Designing a minibinder against a ferritin-like protein

Target sequence: MTNEIICNRLNEILALEISGALMYLHYSYYIYGHARIPIVGWLRSQSSEGMTHATEVGDKIISFGGDPVTAGSNKFNPSFESLDDMLRQTLRLEKEAFDAYAKLLGEVESENLVLRVFLENKIAEESEHIEEIEKMLRPDVVH

Starting binder sequence: SWFENQLRTTVDYYAAADAAAEDPESEDGKKTRAILEQASEILASVEENGLDEKELKARFLRFLKRLSKDDVVPPQ

This is the structural model for those sequences.
């Protein structure tokens, strides 16, 4: 793969990370009700974590001589009906990011070890997030 | 850890709300106490059982899901 192709793919991922961070922040504004405090806290921590991931991807783009994008992909619904609906929208974006990282890993030559390790670490992080959200979404929790 | 600090923040907020409640037997007063008790129980488990970060995260996220069943719905 050329550095140009790598940077184009990393910029697609960067746009997903920015969108996810903005999605969590946006949803946090609209949590109403008596129990809002810990839910808002969690959503805003997820927004902050998304920006940390965006920073790491942006730095990789620079290291390959590319220019990081400044805007997200706008791939989230600004409306939601419940926490479960928010979690389903979250899950969709997390799976899309996982797929983008995994697709790029499958295309990167074995000699590009630093990029491959970076992608593997991100895949592991996304996999853990996906598993937790899926467990939360199960309607009939068993012990 | 972030989850432990967030649970501490939650306990502090709802303990103050419980102490300030005009009618602790009202629906709002009962909700405040229930949230306080649930958050406090998770924190006590961290100290007694030494929950690792993954288990603490799982307990916290289940707590959030329970809270959403009561009255946390955004305007449409």
């Amino acid at each position: 793969m050329t550095n140009e192709i790598i940077c184009n793919r990393l910029n697609e991922i960067l746009a997903l990370e920015i969108s996810g961070a903005l999605m969590y922040l946006h949803y946090s504004y609209y949590i109403y009700g008596h129990a809002r405090i810990p839910i808002v806290g969690w959503l805003r921590s997820q927004s902050s974590e998304g920006m940390t991931h965006a920073t790491e991807v942006g730095d990789k783009i620079i290291s390959f001589g590319g220019d990081p994008v400044t805007a997200g992909s706008n791939k989230f619904n600004p409306s939601f009906e419940s926490l479960d609906d928010m979690l389903r929208q979250t899950l969709r974006l997390e799976k899309e990011a996982f797929d983008a990282y995994a697709k790029l890993l499958g295309e990167v030559e074995s000699e590009n070890l630093v990029l491959r390790v970076f992608l593997e670490n991100k895949i592991a992080e996304e996999s853990e997030h996906i598993e937790e959200i899926e467990k939360m979404l199960r309607p009939d929790v068993v012990h | 850890s972030w989850f432990e600090n967030q649970l501490r923040t939650t306990v502090d907020y709802y303990a103050a709300a419980d102490a300030a409640a005009e009618d602790p037997e009202s629906e709002d007063g009962k909700k405040t106490r229930a949230i306080l008790e649930q958050a406090s129980e998770i924190l006590a488990s961290v100290e007694e059982n030494g929950l690792d970060e993954k288990e603490l995260k799982a307990r916290f996220l289940r707590f959030l899901k329970r809270l959403s069943k009561d009255d946390v719905v955004p305007p449409q």

The target was a ferritin-like domain-containing protein from the Bacteroidota/Chlorobiota group. The site centred on its helical residues I37, P38, I39 and W42, with L83, D84 and M136 nearby and loops at I31–A35 and P78–S82. The 76-residue binder met it with three helices and a tail.

All structures and binding outcomes here were computed by a model, and none was measured. Each variant was compared with the baseline, the best design up to that point.

The first variant was F63R + L67F. In the binder's third helix, F63 rested on target P38, and L67 on target A35 and P38. Predicted binding was weaker, and the model found no reliable placement for the binder. Either added charge or added bulk could have disturbed this nonpolar patch.

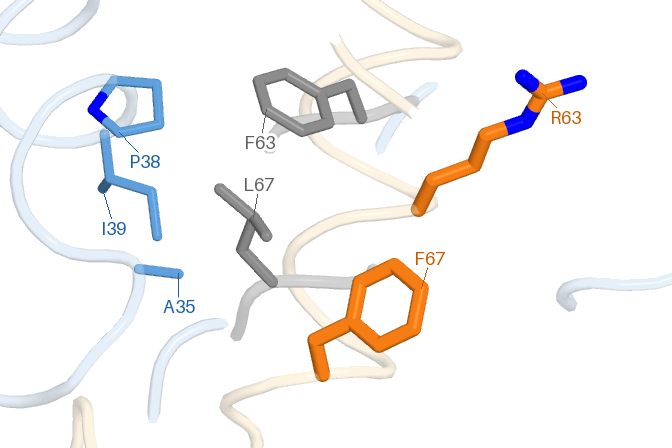
F63R + L67F near target A35, P38 and I39, with old side chains gray, new ones orange and target residues blue. Each close-up shows one of several predicted models, with close polar atoms joined by dashes; the text counts only contacts that most of the models share.

In Q6E + V72S, Q6 had only grazed target I37, P38 and G41, while V72 lay against target I31, A35 and I39. Predicted binding was essentially unchanged, so the baseline stayed. E6 remained peripheral and S72 made only light contact. Binder K57 gained a salt bridge to target E132 while K65 lost one to target D84, perhaps an even trade.

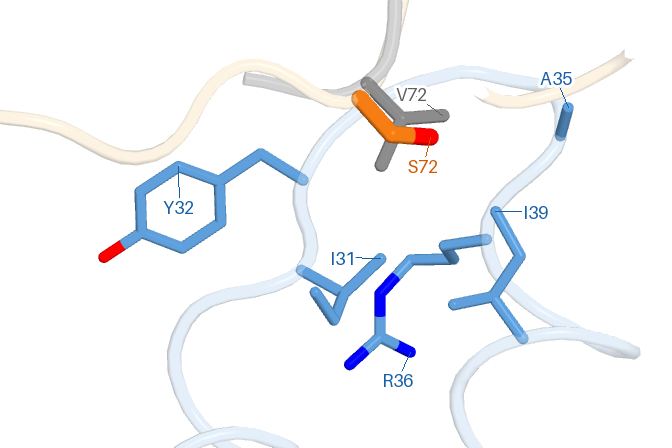
V72S beside target I31, Y32, A35, R36 and I39.

L67F alone replaced the leucine lying on target A35 and P38. It was a poorer predicted binder, again without a dependable pose. The phenylalanine was therefore harmful by itself, probably because its ring was too large for the space.

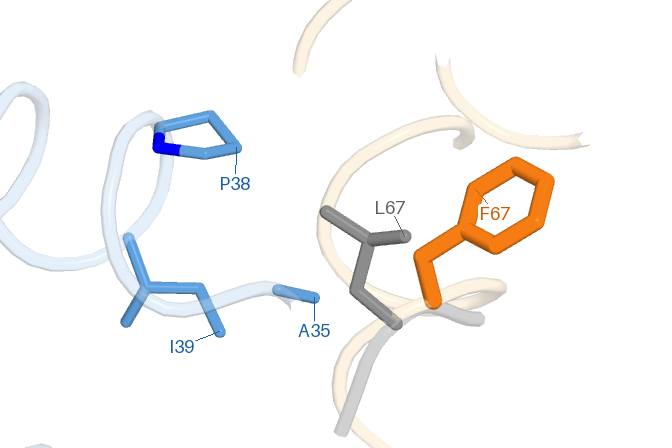
L67F beside target A35, P38 and I39.

K57I + P74K changed a lysine touching target E132 and a tail proline touching target F80 and E81. Predicted binding was stronger, and this became the baseline. Both new side chains only brushed the target. Binder E55 gained a salt bridge to target K135, but F60 and F63 lost their packing on target W42 and P38, so the contacts offered no clear explanation.

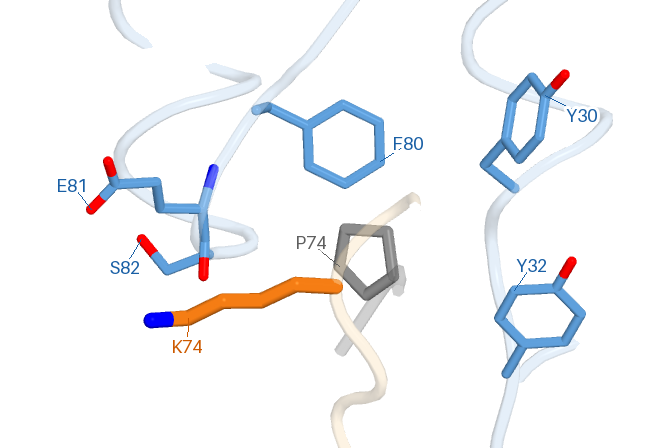
P74K near target Y30, Y32, F80, E81 and S82.

Next came F3Y + D71M. F3 had no consistent target contact, and D71 skimmed target Y32, G33 and H34. The result was a better predicted binder, and both changes were kept. The pose shifted: M71 settled against target I31, I39, S82 and L83, binder F60 and F63 regained their packing, and Y3 lightly touched target W42 and Q46. A flexible, nonpolar methionine plausibly suited this mostly hydrophobic cluster, although it was not tested alone.

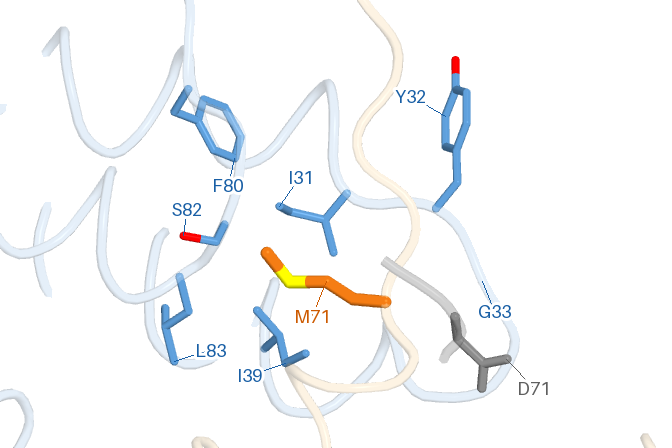
D71M with target I31, Y32, G33, I39, F80, S82 and L83.

F60L + L67I altered the phenylalanine on target W42 and the leucine on target A35 and P38. Predicted binding was much weaker. L60 left the tryptophan and scarcely reached target P38, while I67 had no lasting contact. Losing the packing between two aromatic side chains may have unseated the helix, but this pair could not separate the causes.

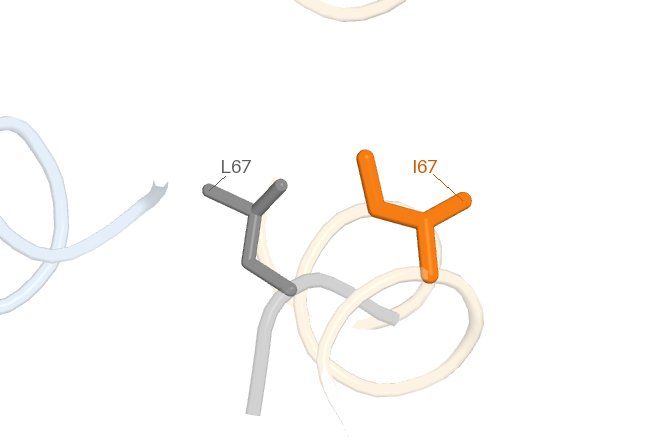
L67I, with the old binder laid onto the new pose and no target residue close enough to draw.

In K65S + Q76E, K65 had formed a salt bridge with target D84 and a hydrogen bond to the backbone of target M136. Q76 had touched target Y30 and S79 and hydrogen-bonded to the backbone of target P78. This was a far poorer predicted binder. S65 kept the hydrogen bond but lost the bridge, E76 came away, and binder K74 lost a backbone bond to target Y30. Glutamate normally cannot donate a hydrogen bond as glutamine does, which may have loosened the tail, though either change could have contributed.

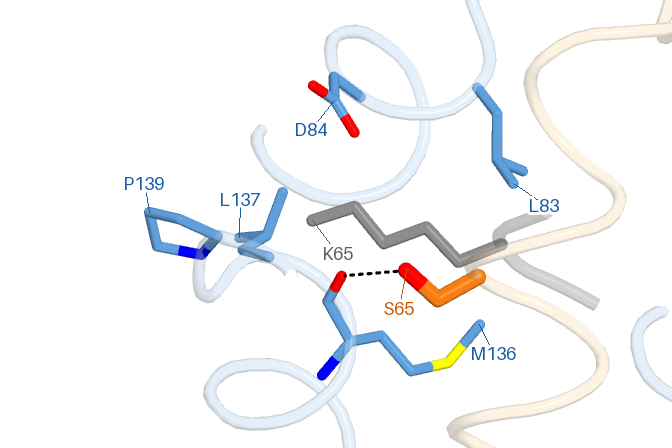
K65S near target L83, D84, M136, L137 and P139.

K31F + I35R changed the binder's second helix, where K31 leaned on target H34 and I35 on target H34 and A35. Predicted binding weakened. F31 covered both target residues, but R35 made no stable contact, and binder D28 and T32 lost hydrogen bonds to target H34. The pair seemed to disturb the fit around that histidine.

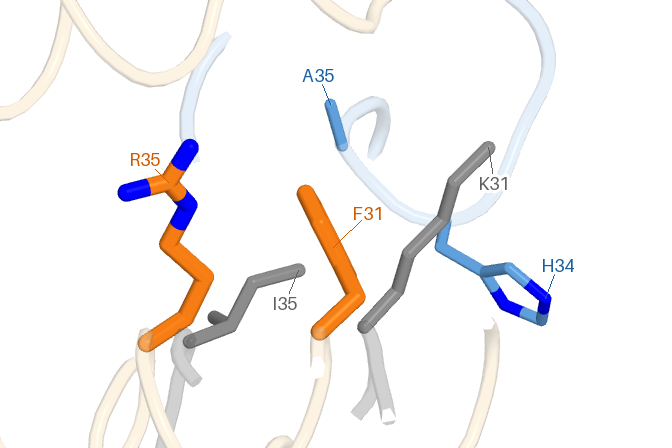
K31F + I35R beside target H34 and A35.

F63Y + L67G changed the phenylalanine on target P38 and the leucine on target A35 and P38. Predicted binding became far weaker, with no trustworthy pose. Glycine removes a packing side chain and tends to destabilize helices, while tyrosine adds a polar hydroxyl; either might have been responsible.

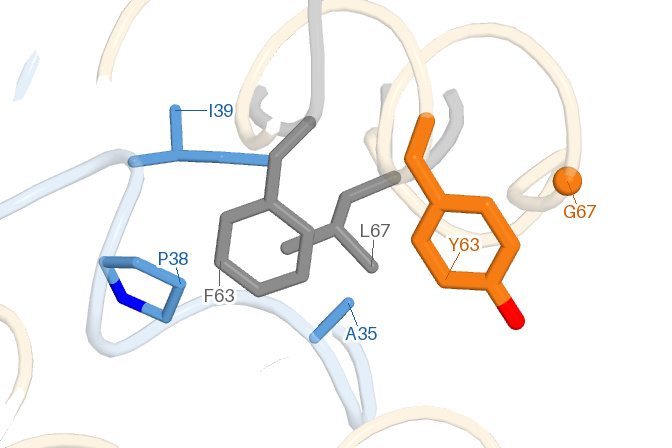
F63Y + L67G, laid onto the earlier design's pose, near target A35, P38 and I39.

L67I was then made alone, at the leucine contacting target A35 and P38. It gave a better predicted binder and became the baseline. I67 kept both contacts and also reached target I39, suggesting that a side chain of the same size with different branching fitted more snugly. The earlier result with F60L + L67I thus pointed to F60L, alone or through the combination.

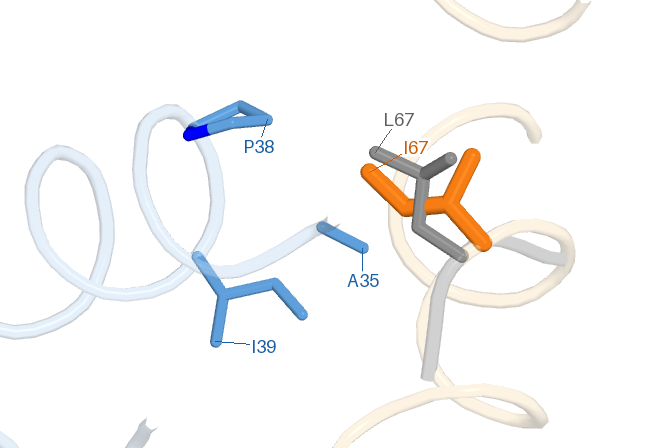
L67I beside target A35, P38 and I39.

In L61F + V72Q, L61 had packed against target W42 and M136, and V72 against target Y32, with which it shared a backbone hydrogen bond. Predicted binding was weaker. All those contacts survived and Q72 added target G33, so the contacts did not account for the decline.

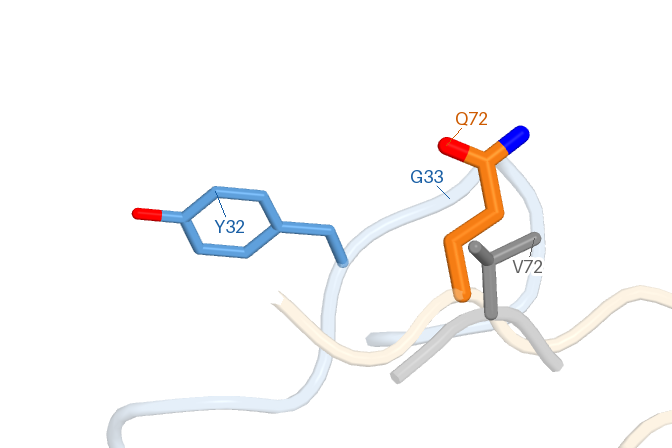
V72Q beside target Y32 and G33.

S68F replaced a small serine that sat against target L83. The variant was a much poorer predicted binder. F68 touched target I31, I39 and L83, the residues that binder M71 already used. Meanwhile M71 lost target S82, K65 its salt bridge to target D84, and V72 its backbone bond to target Y32. The ring probably crowded an occupied space, gaining contacts at its neighbours' expense.

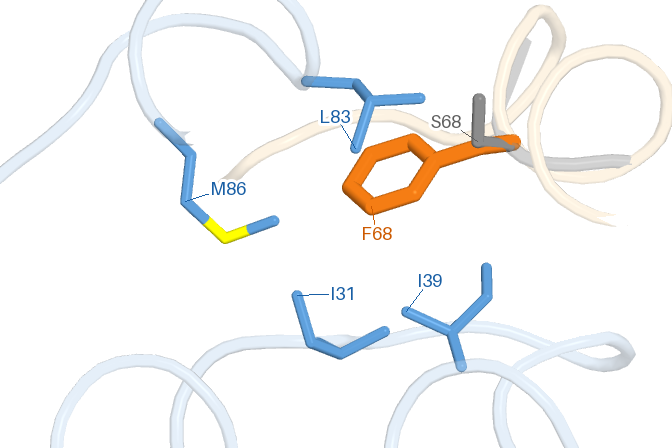
S68F among target I31, I39, L83 and M86.

D70F changed an aspartate at the end of the third helix that had no regular target contact. Predicted binding grew stronger, and the change was carried forward. F70 only grazed target G33, H34 and A35, and binder I35 gained packing on target H34. Replacing a charge with a ring may have sheltered this edge, though the contact evidence was thin.

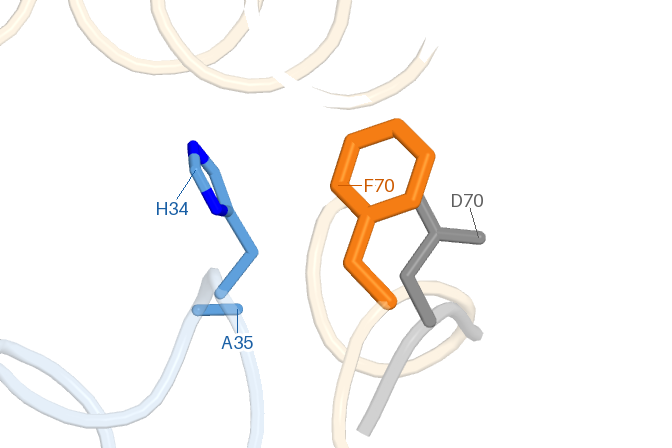
D70F near target H34 and A35.

E27D shortened a second-helix glutamate that did not engage the target. Predicted binding stayed about level, and the baseline stood. D27 was also out of contact, as fits a conservative change away from the interface.

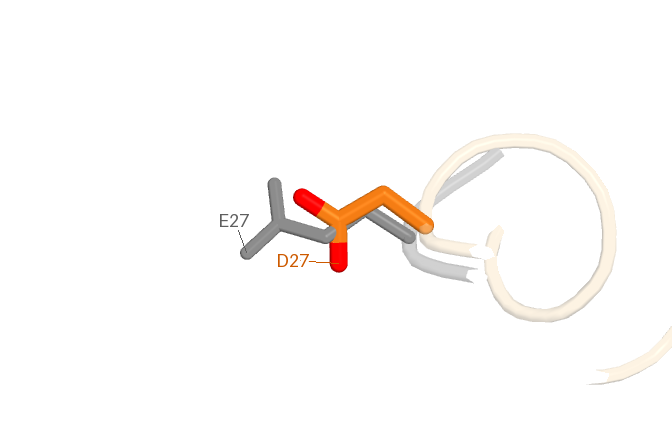
E27D, with no target residue close enough to draw.

In T32I + V73D, T32 had hydrogen-bonded to target H34 through both side chain and backbone, and V73 had rested on target F80. The variant was neither a better nor a poorer predicted binder and was not kept. I32 packed against the histidine instead, and D73 just touched target Y32. New contacts, including a hydrogen bond from binder Y3 to target W42, may have offset the losses.

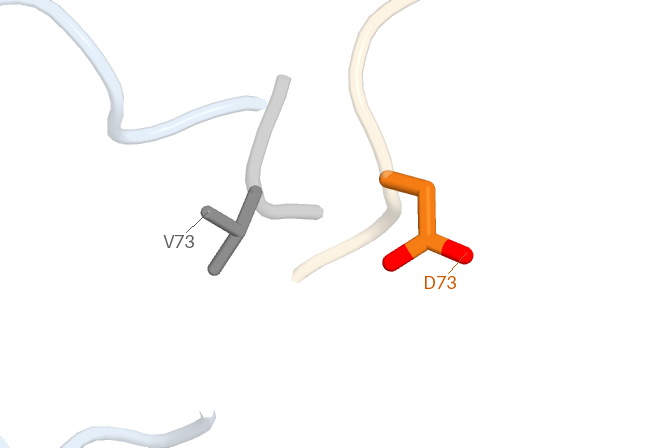
V73D, with the old binder laid onto the new pose and no target residue close enough to draw.

T32I alone removed the threonine that hydrogen-bonded to target H34. Predicted binding again hardly changed, and the baseline remained. I32 lay against the histidine, while binder D28 switched from a backbone to a side-chain hydrogen bond with it. Polar and nonpolar contact both appeared acceptable here.

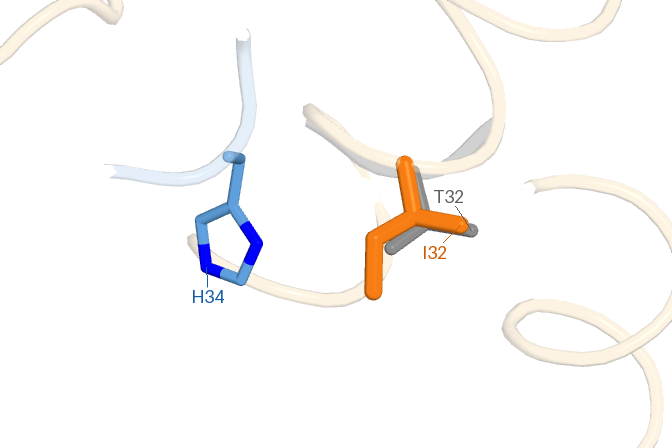
T32I beside target H34.

I35H replaced the isoleucine resting on target H34 and A35. Predicted binding was much weaker. H35 kept only target H34, and binder Y14 lost its packing on target I37. Together with K31F + I35R, this suggested that the position needed a nonpolar side chain able to cover target A35.

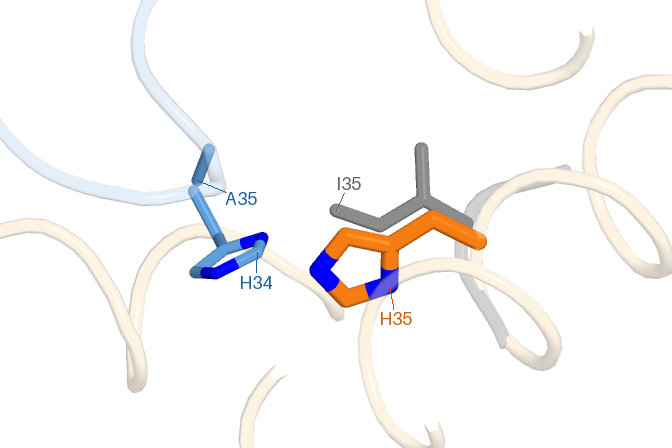
I35H beside target H34 and A35.

The best design carried F3Y + K57I + L67I + D70F + D71M + P74K. It was a far better predicted binder than the start, with a confidently modelled interface.

Final binder sequence: SWYENQLRTTVDYYAAADAAAEDPESEDGKKTRAILEQASEILASVEENGLDEKELIARFLRFLKRISKFMVVKPQ

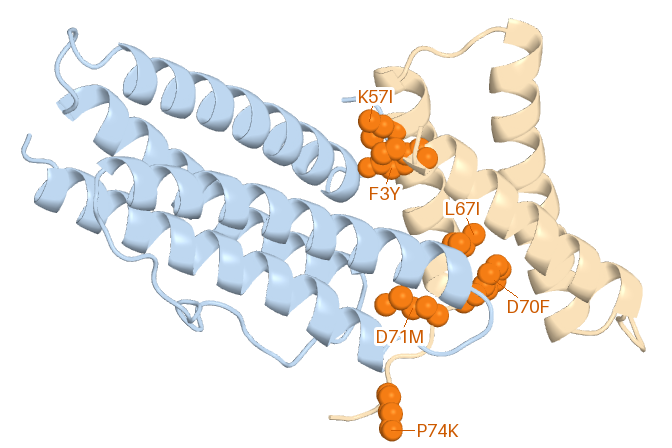
The final complex, with the target pale blue, the binder pale orange and side chains differing from the start as orange spheres.

The predictions favored a closely fitted nonpolar core, with binder F60, L61, F63, L64 and I67 covering target A35, P38, I39, W42 and M136, supported by W2, Y13 and Y14 from the first helix. Binder position 60 appeared to need its aromatic ring, 67 a medium aliphatic side chain, 68 a small residue and 35 a nonpolar one. The better designs also placed methionine at 71 against target I31, I39 and L83, and phenylalanine at 70 at the edge.

Around that core, the favored design kept binder K65 paired with target D84, and a tail hydrogen-bonded through V72, K74 and Q76 to target Y32, Y30, H26 and P78. Binder positions 27 and 32 tolerated the changes tried. The predictions argued against bulky rings at binder 67 or 68, polar replacements at 35, and giving up K65 and Q76 together.